# Fitting a nanobody to a streptococcal SP-0191-like protein

The surface this nanobody covers is largely helical and acidic, with glutamates set among hydrophobic side chains beside a short tyrosine-proline loop. It belongs to an SP-0191-like C-terminal domain-containing protein from Streptococcus. All structures and binding effects described here are computed predictions, not laboratory measurements.

Target sequence: MKKKVMGLLLASLLLTACANSPLQNLSKLDSETEKTSASKKEKTTSSQEVTTQTEEETTTKTEAVVTETYTYQYDTKSGAPTQTHSHTLTYQGDKFITIKMEVVQPLDETNKANAQTYPLDEARAIIVEKMNENEDIKTLKSVKGVTLNVDLTENYEVKVNISFDMATLDKKALSAVGGSFGDMSIVTDLSPSLYIAQLKLQGAKKAS

Starting nanobody: EVQLVESGGGLVQAGGSLRLSCVASGINFKNAKPAWYRQPPGNERDWVATILEEKEFEADSVKGRFTVSRDNAKNTLYLQMNSLEPEDTATYYCWDRKNPIWGQGTLVTVSS

Computed backbone of the complex, before any changes:
């Protein structure tokens, strides 16, 4: 049985927040006058790969603040474009200071074609609004210590950035978010070493 | 047969306000996907604001200052422009994505 908690939580965000649907829905709005995108649950199945990463680690009596970035590709198996996941971890000793997650997913060919009929800033405004209307996104954004931003890149990719400030994070509110995100506190409560181990199980490579 | 006619442009001092109108004919305006664009002198056409059903979308450069609205009974799209800046000087066009035809535009000049 494969442990996909890290990728599943983030992948579901983009799929359920209609990252693939906003411009399809906009095109269908030309034919119909209603229907906001609904959350779509996707179950992923992927082969687990063992990936060996060279760690660069320096330990001293005074614990240094370390910042590391890990990146992996995630295939949702839904026919959606492959996602690029990046985790930027800032920690001191065995305690996190911040956890930053980024997911980038290209629009599928249909949504990209529809988006290209608009100026980029118009397409971006529509997509970002549709995603921010999602109740799970609203709930996650309301959690103290969480920052969430949605964007559309120049290459027609939806980009979601989530940042956790571990000093101010309301862990009870985070575990209560539910919905498409599940319980993100499962991963934010890990020690840095366990978090990195989960990333390596996902096939992550250190960006350097 | 399809026409979009913009009006309401003119010369205005910085900090002033204008209201633009775009009257549509020859289309089913209730089903239109209308938007405002502008072309500053010597530059390309830029997106300004879009209304889809009843939800407004504005470019960052005009957010909080411009408001787009529609009156389906009058087949009219509006752009309320407040707190105008010299950078808002442009020819303003309305456009319907369902019927991609441009109007002649209305010139807005904002003096300092």
């Amino acid at each position: 049985m494969k442990k996909k908690v890290m990728g599943l939580l983030l992948a579901s965000l983009l799929l359920t927040a209609c990252a693939n649907s906003p411009l399809q829905n906009l095109s269908k709005l030309d034919s119909e006058t209603e229907k906001t995108s609904a959350s779509k649950k996707e179950k992923t199945t992927s082969s687990q790969e063992v990936t060996t990463q060279t760690e660069e680690e320096t330990t001293t009596k005074t614990e240094a603040v370390v910042t590391e970035t890990y990146t992996y590709q995630y295939d949702t198996k839904s026919g959606a474009p492959t996602q690029t996941h990046s985790h930027t971890l800032t920690y001191q000793g065995d305690k996190f200071i911040t956890i930053k997650m980024e997911v980038v997913q290209p629009l599928d060919e249909t949504n990209k074609a529809n988006a290209q009929t608009y100026p980029l800033d118009e397409a971006r405004a529509i997509i970002v609004e549709k995603m921010n209307e999602n109740e799970d996104i609203k709930t996650l954004k309301s959690v103290k210590g969480v920052t969430l931003n949605v964007d559309l890149t120049e290459n027609y990719e939806v980009k979601v950035n989530i940042s956790f400030d571990m000093a101010t994070l309301d862990k009870k509110a985070l575990s209560a978010v539910g919905g498409s995100f599940g319980d993100m506190s499962i991963v934010t409560d890990l020690s840095p070493s366990l978090y990195i181990a989960q990333l390596k199980l996902q096939g992550a490579k250190k960006a350097s | 047969e399809v026409q979009l006619v913009e009006s309401g442009g003119g010369l205005v001092q910085a900090g002033g306000s204008l209201r633009l109108s775009c009257v549509a004919s020859g289309i089913n305006f209730k089903n239109a996907k209308p938007a405002w664009y502008r072309q500053p002198p010597g530059n390309e056409r830029d997106w300004v604001a879009t209304i889809l059903e009843e939800k407004e979308f504005e470019a960052d450069s005009v957010k909080g200052r411009f408001t787009v609205s529609r009156d389906n009974a009058k087949n009219t799209l509006y752009l309320q422009m407040n707190s105008l800046e010299p950078e808002d000087t442009a020819t303003y066009y309305c456009w319907d994505r369902k019927n991609p035809i441009w109007g002649q535009g209305t010139l807005v000049t904002v003096s300092s």

Numbering is sequential along each chain and follows no antibody scheme.

At the start, nanobody framework residues Tyr37 and Trp47 lie against target Pro119, with Trp47 extending over target Asp121, Glu122 and Ala125. Tyr37 and Thr50, from the CDR2 binding loop, hydrogen-bond to target Glu122. Other CDR2 residues follow the helix, while Arg97 in CDR3 holds target Thr117 and Tyr118.

Each design adds substitutions to the baseline, the best nanobody so far, and is compared with it.

## Leucine 52 to isoleucine, lysine 55 to phenylalanine, glutamate 58 to tyrosine

This design is predicted to bind far worse. In the baseline's CDR2, Leu52 rests on target Ile126, and Lys55 forms salt bridges with target Glu129 and Glu133. Losing those charge pairs may matter, but the variant has no reliable placement from which to read new contacts.

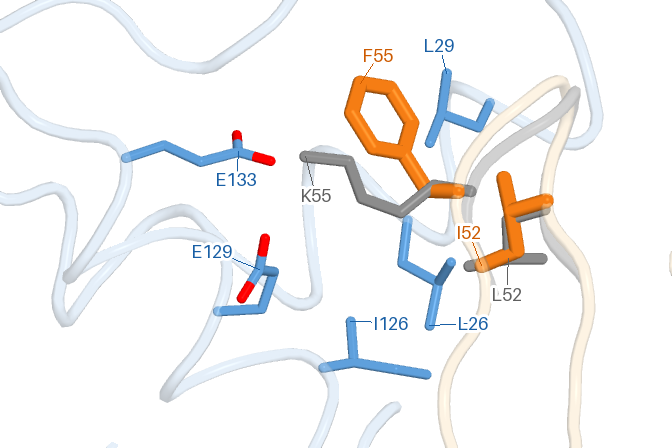
Leucine 52 to isoleucine and lysine 55 to phenylalanine are overlaid on the baseline pose, old side chains gray and new ones orange, with target residues including Ile126, Glu129 and Glu133 blue. Dashes in these pictures mark polar contacts in a single prediction; some don't hold up in repeat predictions, and the text doesn't count them.

## Asparagine 31 to tyrosine, threonine 50 to isoleucine, glutamate 53 to serine, arginine 97 to lysine

Computed binding goes down sharply, and no dependable complex emerges. Isoleucine lacks the hydroxyl that Thr50 offers target Glu122, and lysine lacks the branched hydrogen-bonding group that Arg97 brings to target Thr117 and Tyr118. Either loss could contribute.

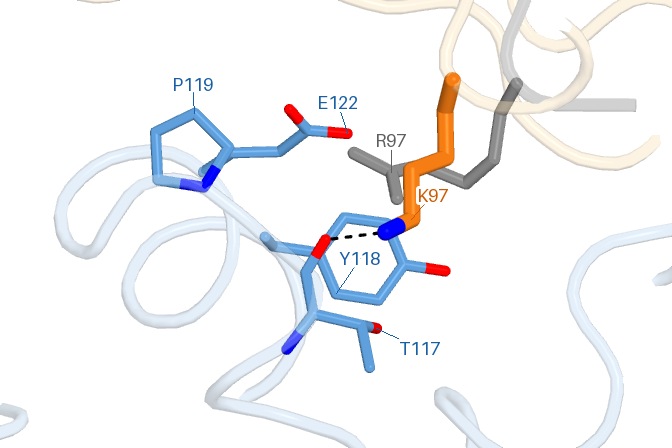
Arginine 97 to lysine is shown beside target Thr117, Tyr118 and Glu122.

## Lysine 33 to aspartate, leucine 52 to isoleucine, phenylalanine 57 to valine

This design is expected to be a stronger binder and becomes the baseline. Position 33 in CDR1 gives up contact with target Leu29 and Asp30. Ile52 still meets target Ile126, while the smaller Val57 keeps target Ala125 and Glu129.

The nanobody shifts: its Glu53 gains a salt bridge to target Lys130, and its Lys55 loses the one to target Glu129. Less bulk may let CDR2 settle better, though no substitution is isolated.

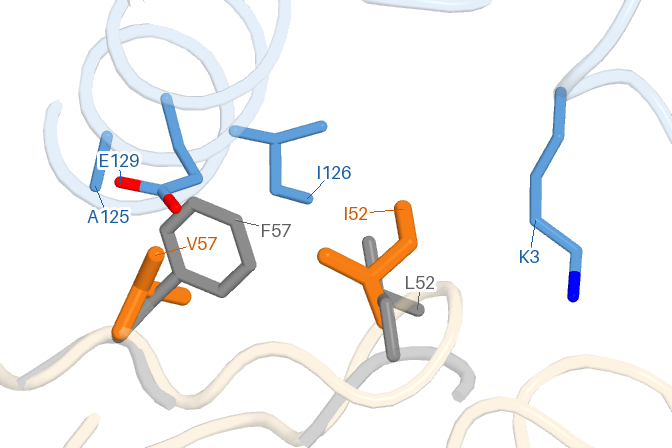
Phenylalanine 57 to valine and leucine 52 to isoleucine appear in the new pose, near target Ala125, Ile126 and Glu129.

## Asparagine 31 to tyrosine, aspartate 33 to glutamine, threonine 50 to lysine, lysine 98 to arginine

The combination is predicted to be highly damaging, leaving the docking uncertain. Of the replaced residues, only Thr50 has a steady partner, target Glu122. Lysine complements that charge but may be too long for the space.

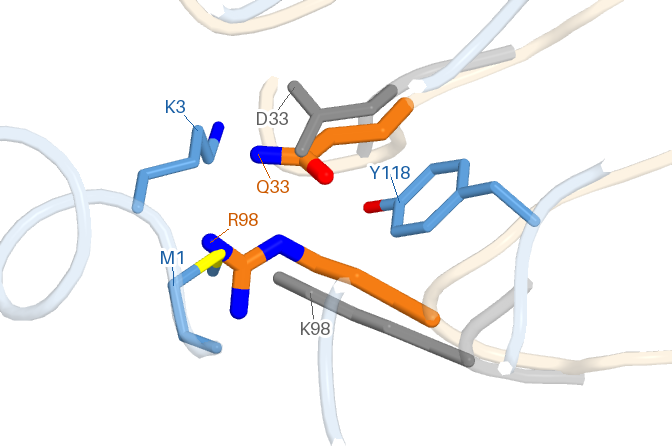
Lysine 98 to arginine and aspartate 33 to glutamine are overlaid on the baseline, with target Met1, Lys3 and Tyr118.

## Aspartate 33 to alanine, lysine 55 to arginine, valine 57 to glutamate, arginine 97 to lysine

A much weaker binder is expected, with no trustworthy pose. Val57 lies against target Ala125 and Glu129, so glutamate there could bring like charges together. The design also replaces Arg97, which in this baseline bonds to the backbone of target Thr117 and forms a salt bridge with target Glu122.

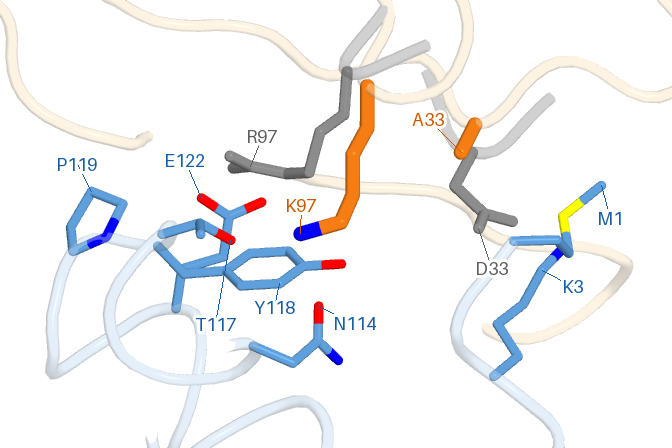
Arginine 97 to lysine and aspartate 33 to alanine are superimposed on the baseline, with target Thr117, Tyr118 and Glu122.

## Aspartate 33 to leucine, threonine 50 to tyrosine, valine 57 to alanine, arginine 97 to asparagine

Computed binding drops steeply, and the nanobody cannot be placed reliably. Target Glu122 stands to lose partners, since tyrosine is probably too bulky to mimic Thr50 and asparagine is shorter than Arg97 and uncharged. Alanine also offers the helix less surface than Val57.

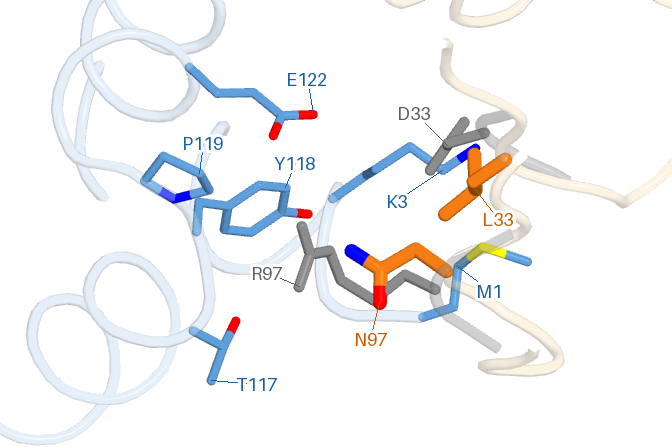
Arginine 97 to asparagine and aspartate 33 to leucine are overlaid on the baseline, with target Thr117, Tyr118 and Glu122.

## Aspartate 33 to glutamate, threonine 50 to serine, valine 57 to asparagine, arginine 97 to phenylalanine

This variant is predicted to bind much worse, and its contacts are unresolved. Serine preserves a hydroxyl for target Glu122, but phenylalanine cannot reproduce the polar bonds of Arg97. Asparagine may also suit target Ala125 less well than nonpolar valine does.

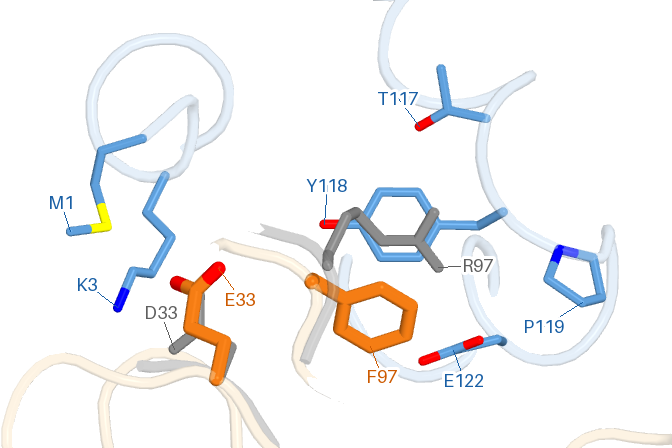
Arginine 97 to phenylalanine and aspartate 33 to glutamate are mapped onto the baseline, with target Thr117, Tyr118 and Glu122.

## Lysine 30 to glutamate, lysine 55 to phenylalanine, glutamate 56 to threonine, proline 100 to arginine

Computed binding goes up, and all four substitutions enter the baseline. Where Lys55 lies against target Glu129 and Glu133, Phe55 also reaches target Ile126 and Lys130. The pose shifts, and nanobody Glu53 loses its salt bridge to that lysine.

An aromatic ring can rest on the carbon stems of charged side chains, which may explain the gain. However, the other three substitutions could contribute despite making no steady contact, and Phe55 also occurs in the first design, so its setting appears to matter.

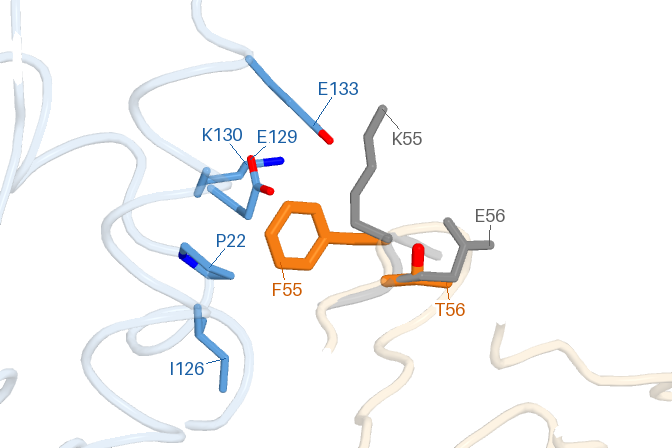
Lysine 55 to phenylalanine and glutamate 56 to threonine appear in the new pose, with target Ile126, Glu129, Lys130 and Glu133.

## Alanine 35 to phenylalanine, isoleucine 52 to asparagine, phenylalanine 55 to tyrosine, valine 57 to proline

These substitutions are predicted to be very damaging, and no convincing pose is found. Ile52, Phe55 and Val57 all touch target Ile126 in the baseline, so added polarity and proline's rigid backbone could disrupt the cluster. A ring replacing Ala35 in CDR1 might also crowd target Glu122.

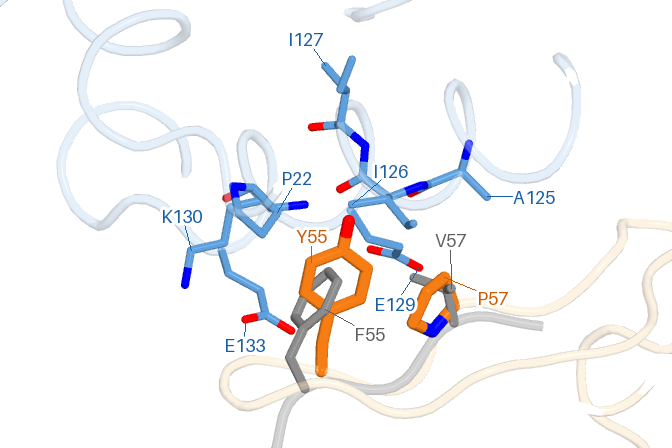
Phenylalanine 55 to tyrosine and valine 57 to proline are overlaid on the baseline, near target Ala125, Ile126 and Glu129.

## Isoleucine 52 to methionine, phenylalanine 55 to serine, valine 57 to isoleucine, arginine 97 to tyrosine

The result is expected to be a far weaker binder, of uncertain orientation. Serine removes the ring covering target Ile126 and Lys130, while tyrosine cannot form a salt bridge with target Glu122. Both ends of the interface probably suffer.

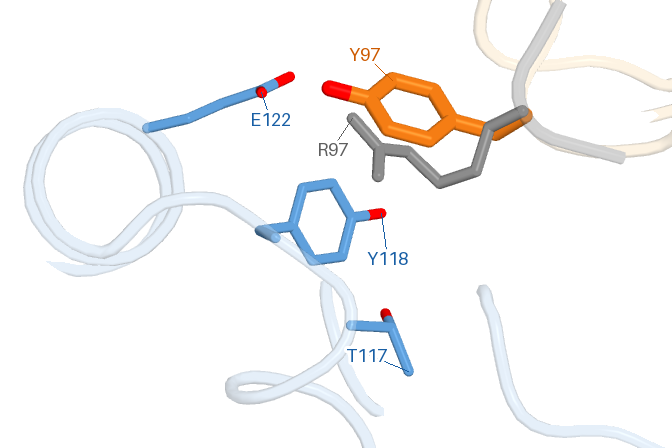
Arginine 97 to tyrosine is superimposed on the baseline, beside target Thr117, Tyr118 and Glu122.

## Aspartate 33 to glutamate, isoleucine 52 to leucine, phenylalanine 55 to tyrosine, arginine 97 to aspartate

Computed binding falls far below the baseline, without a well-defined complex. Three substitutions are chemically mild, but aspartate reverses the charge of Arg97. Repulsion from target Glu122, in place of a salt bridge, is a plausible cause.

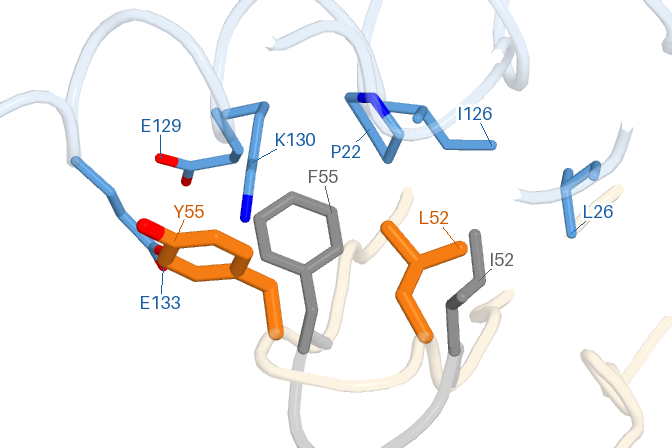
Phenylalanine 55 to tyrosine and isoleucine 52 to leucine are mapped onto the baseline, near target Ile126, Glu129 and Lys130.

## Aspartate 33 to methionine, alanine 35 to tyrosine, arginine 97 to lysine

Much worse binding is predicted, and the placement is unreliable. Ala35 only grazes target Glu122, so tyrosine may not fit there. Lysine keeps the charge of Arg97 but may fail to span target Thr117 and Glu122.

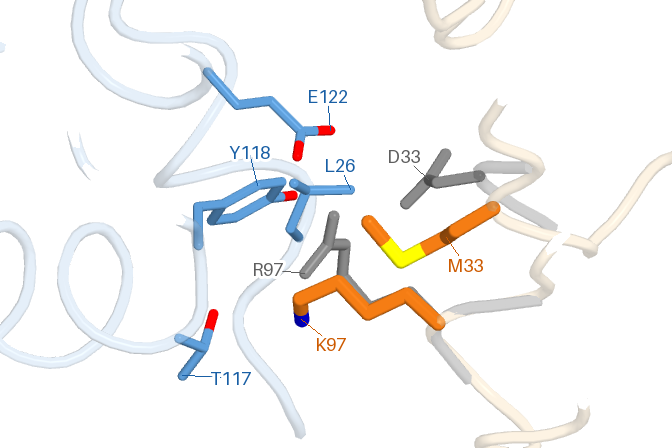
Arginine 97 to lysine and aspartate 33 to methionine are overlaid on the baseline, with target Thr117, Tyr118 and Glu122.

## Isoleucine 52 to asparagine, phenylalanine 55 to valine, valine 57 to isoleucine, arginine 97 to lysine

This design is predicted to bind worse. In its shifted pose, Asn52 lets go of target Ile126 and the shorter Val55 misses target Glu133, while Ile57 keeps valine's partners. Lys97 holds target Thr117 and Tyr118 but lacks the salt bridge to target Glu122. Lysine can therefore engage the loop, and the decline may reflect thinner packing as well as the lost charge pair.

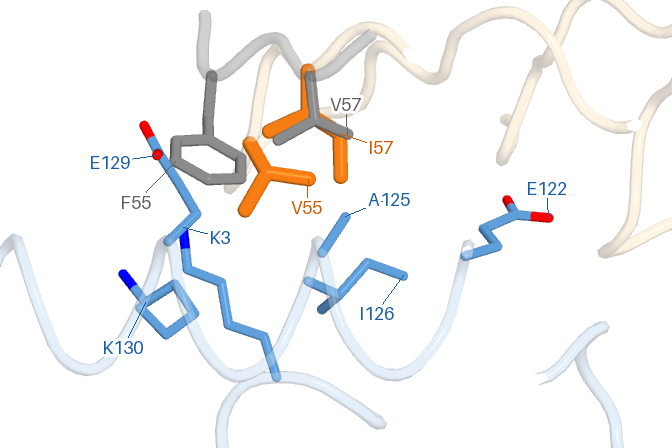
Phenylalanine 55 to valine and valine 57 to isoleucine appear in the new pose, near target Ala125, Ile126 and Glu129.

## Alanine 32 to serine, proline 34 to leucine, glutamate 58 to tyrosine, lysine 98 to threonine

This set is predicted to be advantageous and is carried into the baseline. None of the replaced residues steadily touches the target. Afterwards, Tyr58 brushes target Ala125, and nanobody Arg97 gains a hydrogen bond to target Thr117. These contacts explain little, although removing a negative charge near an acidic helix or freeing CDR1 of a proline might help.

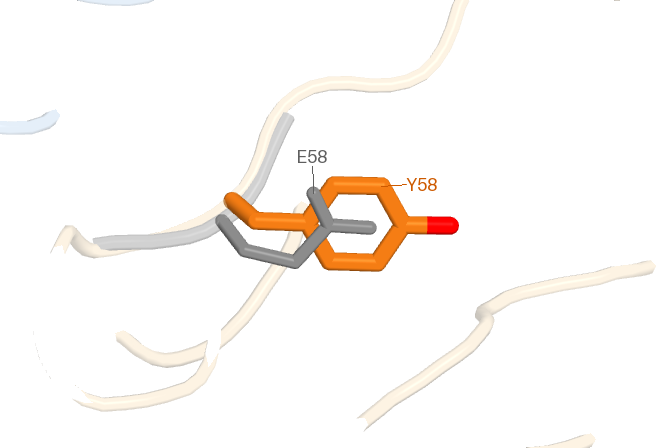
Glutamate 58 to tyrosine is shown with no target residue close enough to draw.

## Aspartate 33 to histidine, threonine 50 to leucine, phenylalanine 55 to tyrosine, tyrosine 58 to lysine

Computed binding goes down heavily, with no credible docking. Leucine cannot replace the hydrogen bond from Thr50 to target Glu122. Tyr55 also adds a hydroxyl that may be awkward to accommodate against the target helix.

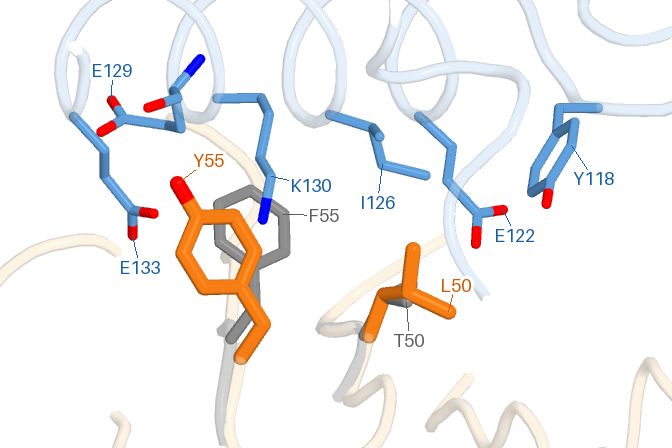
Phenylalanine 55 to tyrosine and threonine 50 to leucine are superimposed on the baseline, with target Glu122, Ile126 and Glu133.

## Aspartate 33 to tyrosine, isoleucine 52 to threonine, valine 57 to threonine, tyrosine 58 to phenylalanine

A weaker binder is expected. As the pose shifts, Thr57 loses target Glu129, and positions 52 and 58 lose their light contacts with target Ile126 and Ala125, respectively. Tyr33 skims target Tyr118, and nanobody Glu54 gains a salt bridge to target Lys130, apparently too little to offset the reduced packing.

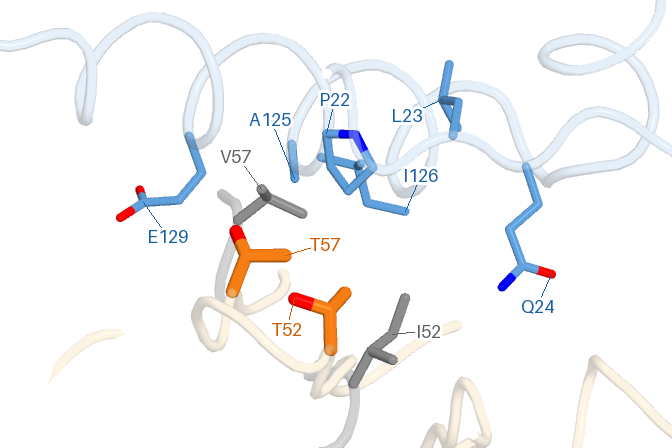
Valine 57 to threonine and isoleucine 52 to threonine are shown near target Ala125, Ile126 and Glu129.

## The resulting nanobody

The best design is the baseline formed by adding Ser32, Leu34, Tyr58 and Thr98. It inherits Asp33, Ile52 and Val57, along with Glu30, Phe55, Thr56 and Arg100, and is predicted to bind far better than the start, through a confidently modelled interface.

Final sequence: EVQLVESGGGLVQAGGSLRLSCVASGINFENSDLAWYRQPPGNERDWVATIIEEFTVYADSVKGRFTVSRDNAKNTLYLQMNSLEPEDTATYYCWDRTNRIWGQGTLVTVSS

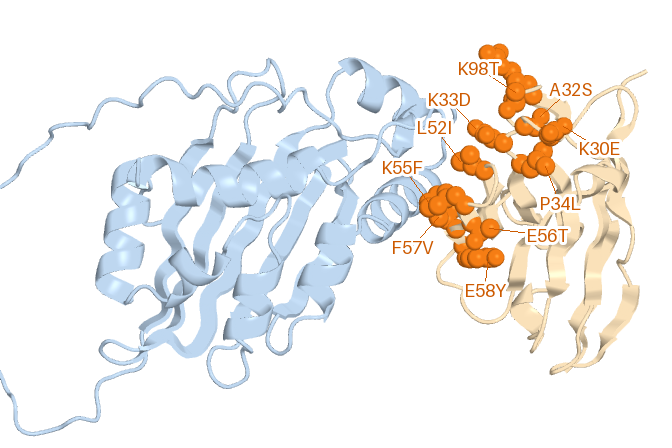
The whole complex shows the target in pale blue and the nanobody in pale orange, with side chains that differ from the start as orange spheres.

## What this target wants from a binder

At the centre, the predictions favor hydroxyl groups from nanobody Tyr37 and Thr50 bonding to target Glu122, with nanobody Trp47 packed alongside. At the loop end, they favor the long hydrogen-bond donor Arg97 against target Thr117 and Tyr118. Along the helix, they favor hydrophobic side chains despite the surrounding charge: compact Val57 on target Ala125, Ile126 and Glu129, and aromatic Phe55 extending to target Lys130 and Glu133.

The predictions argue against replacing nanobody Thr50 or Arg97, putting a ring at position 35, or introducing polar groups at positions 52, 55 and 57. Because the substitutions always come in groups, these preferences are inferences from combinations.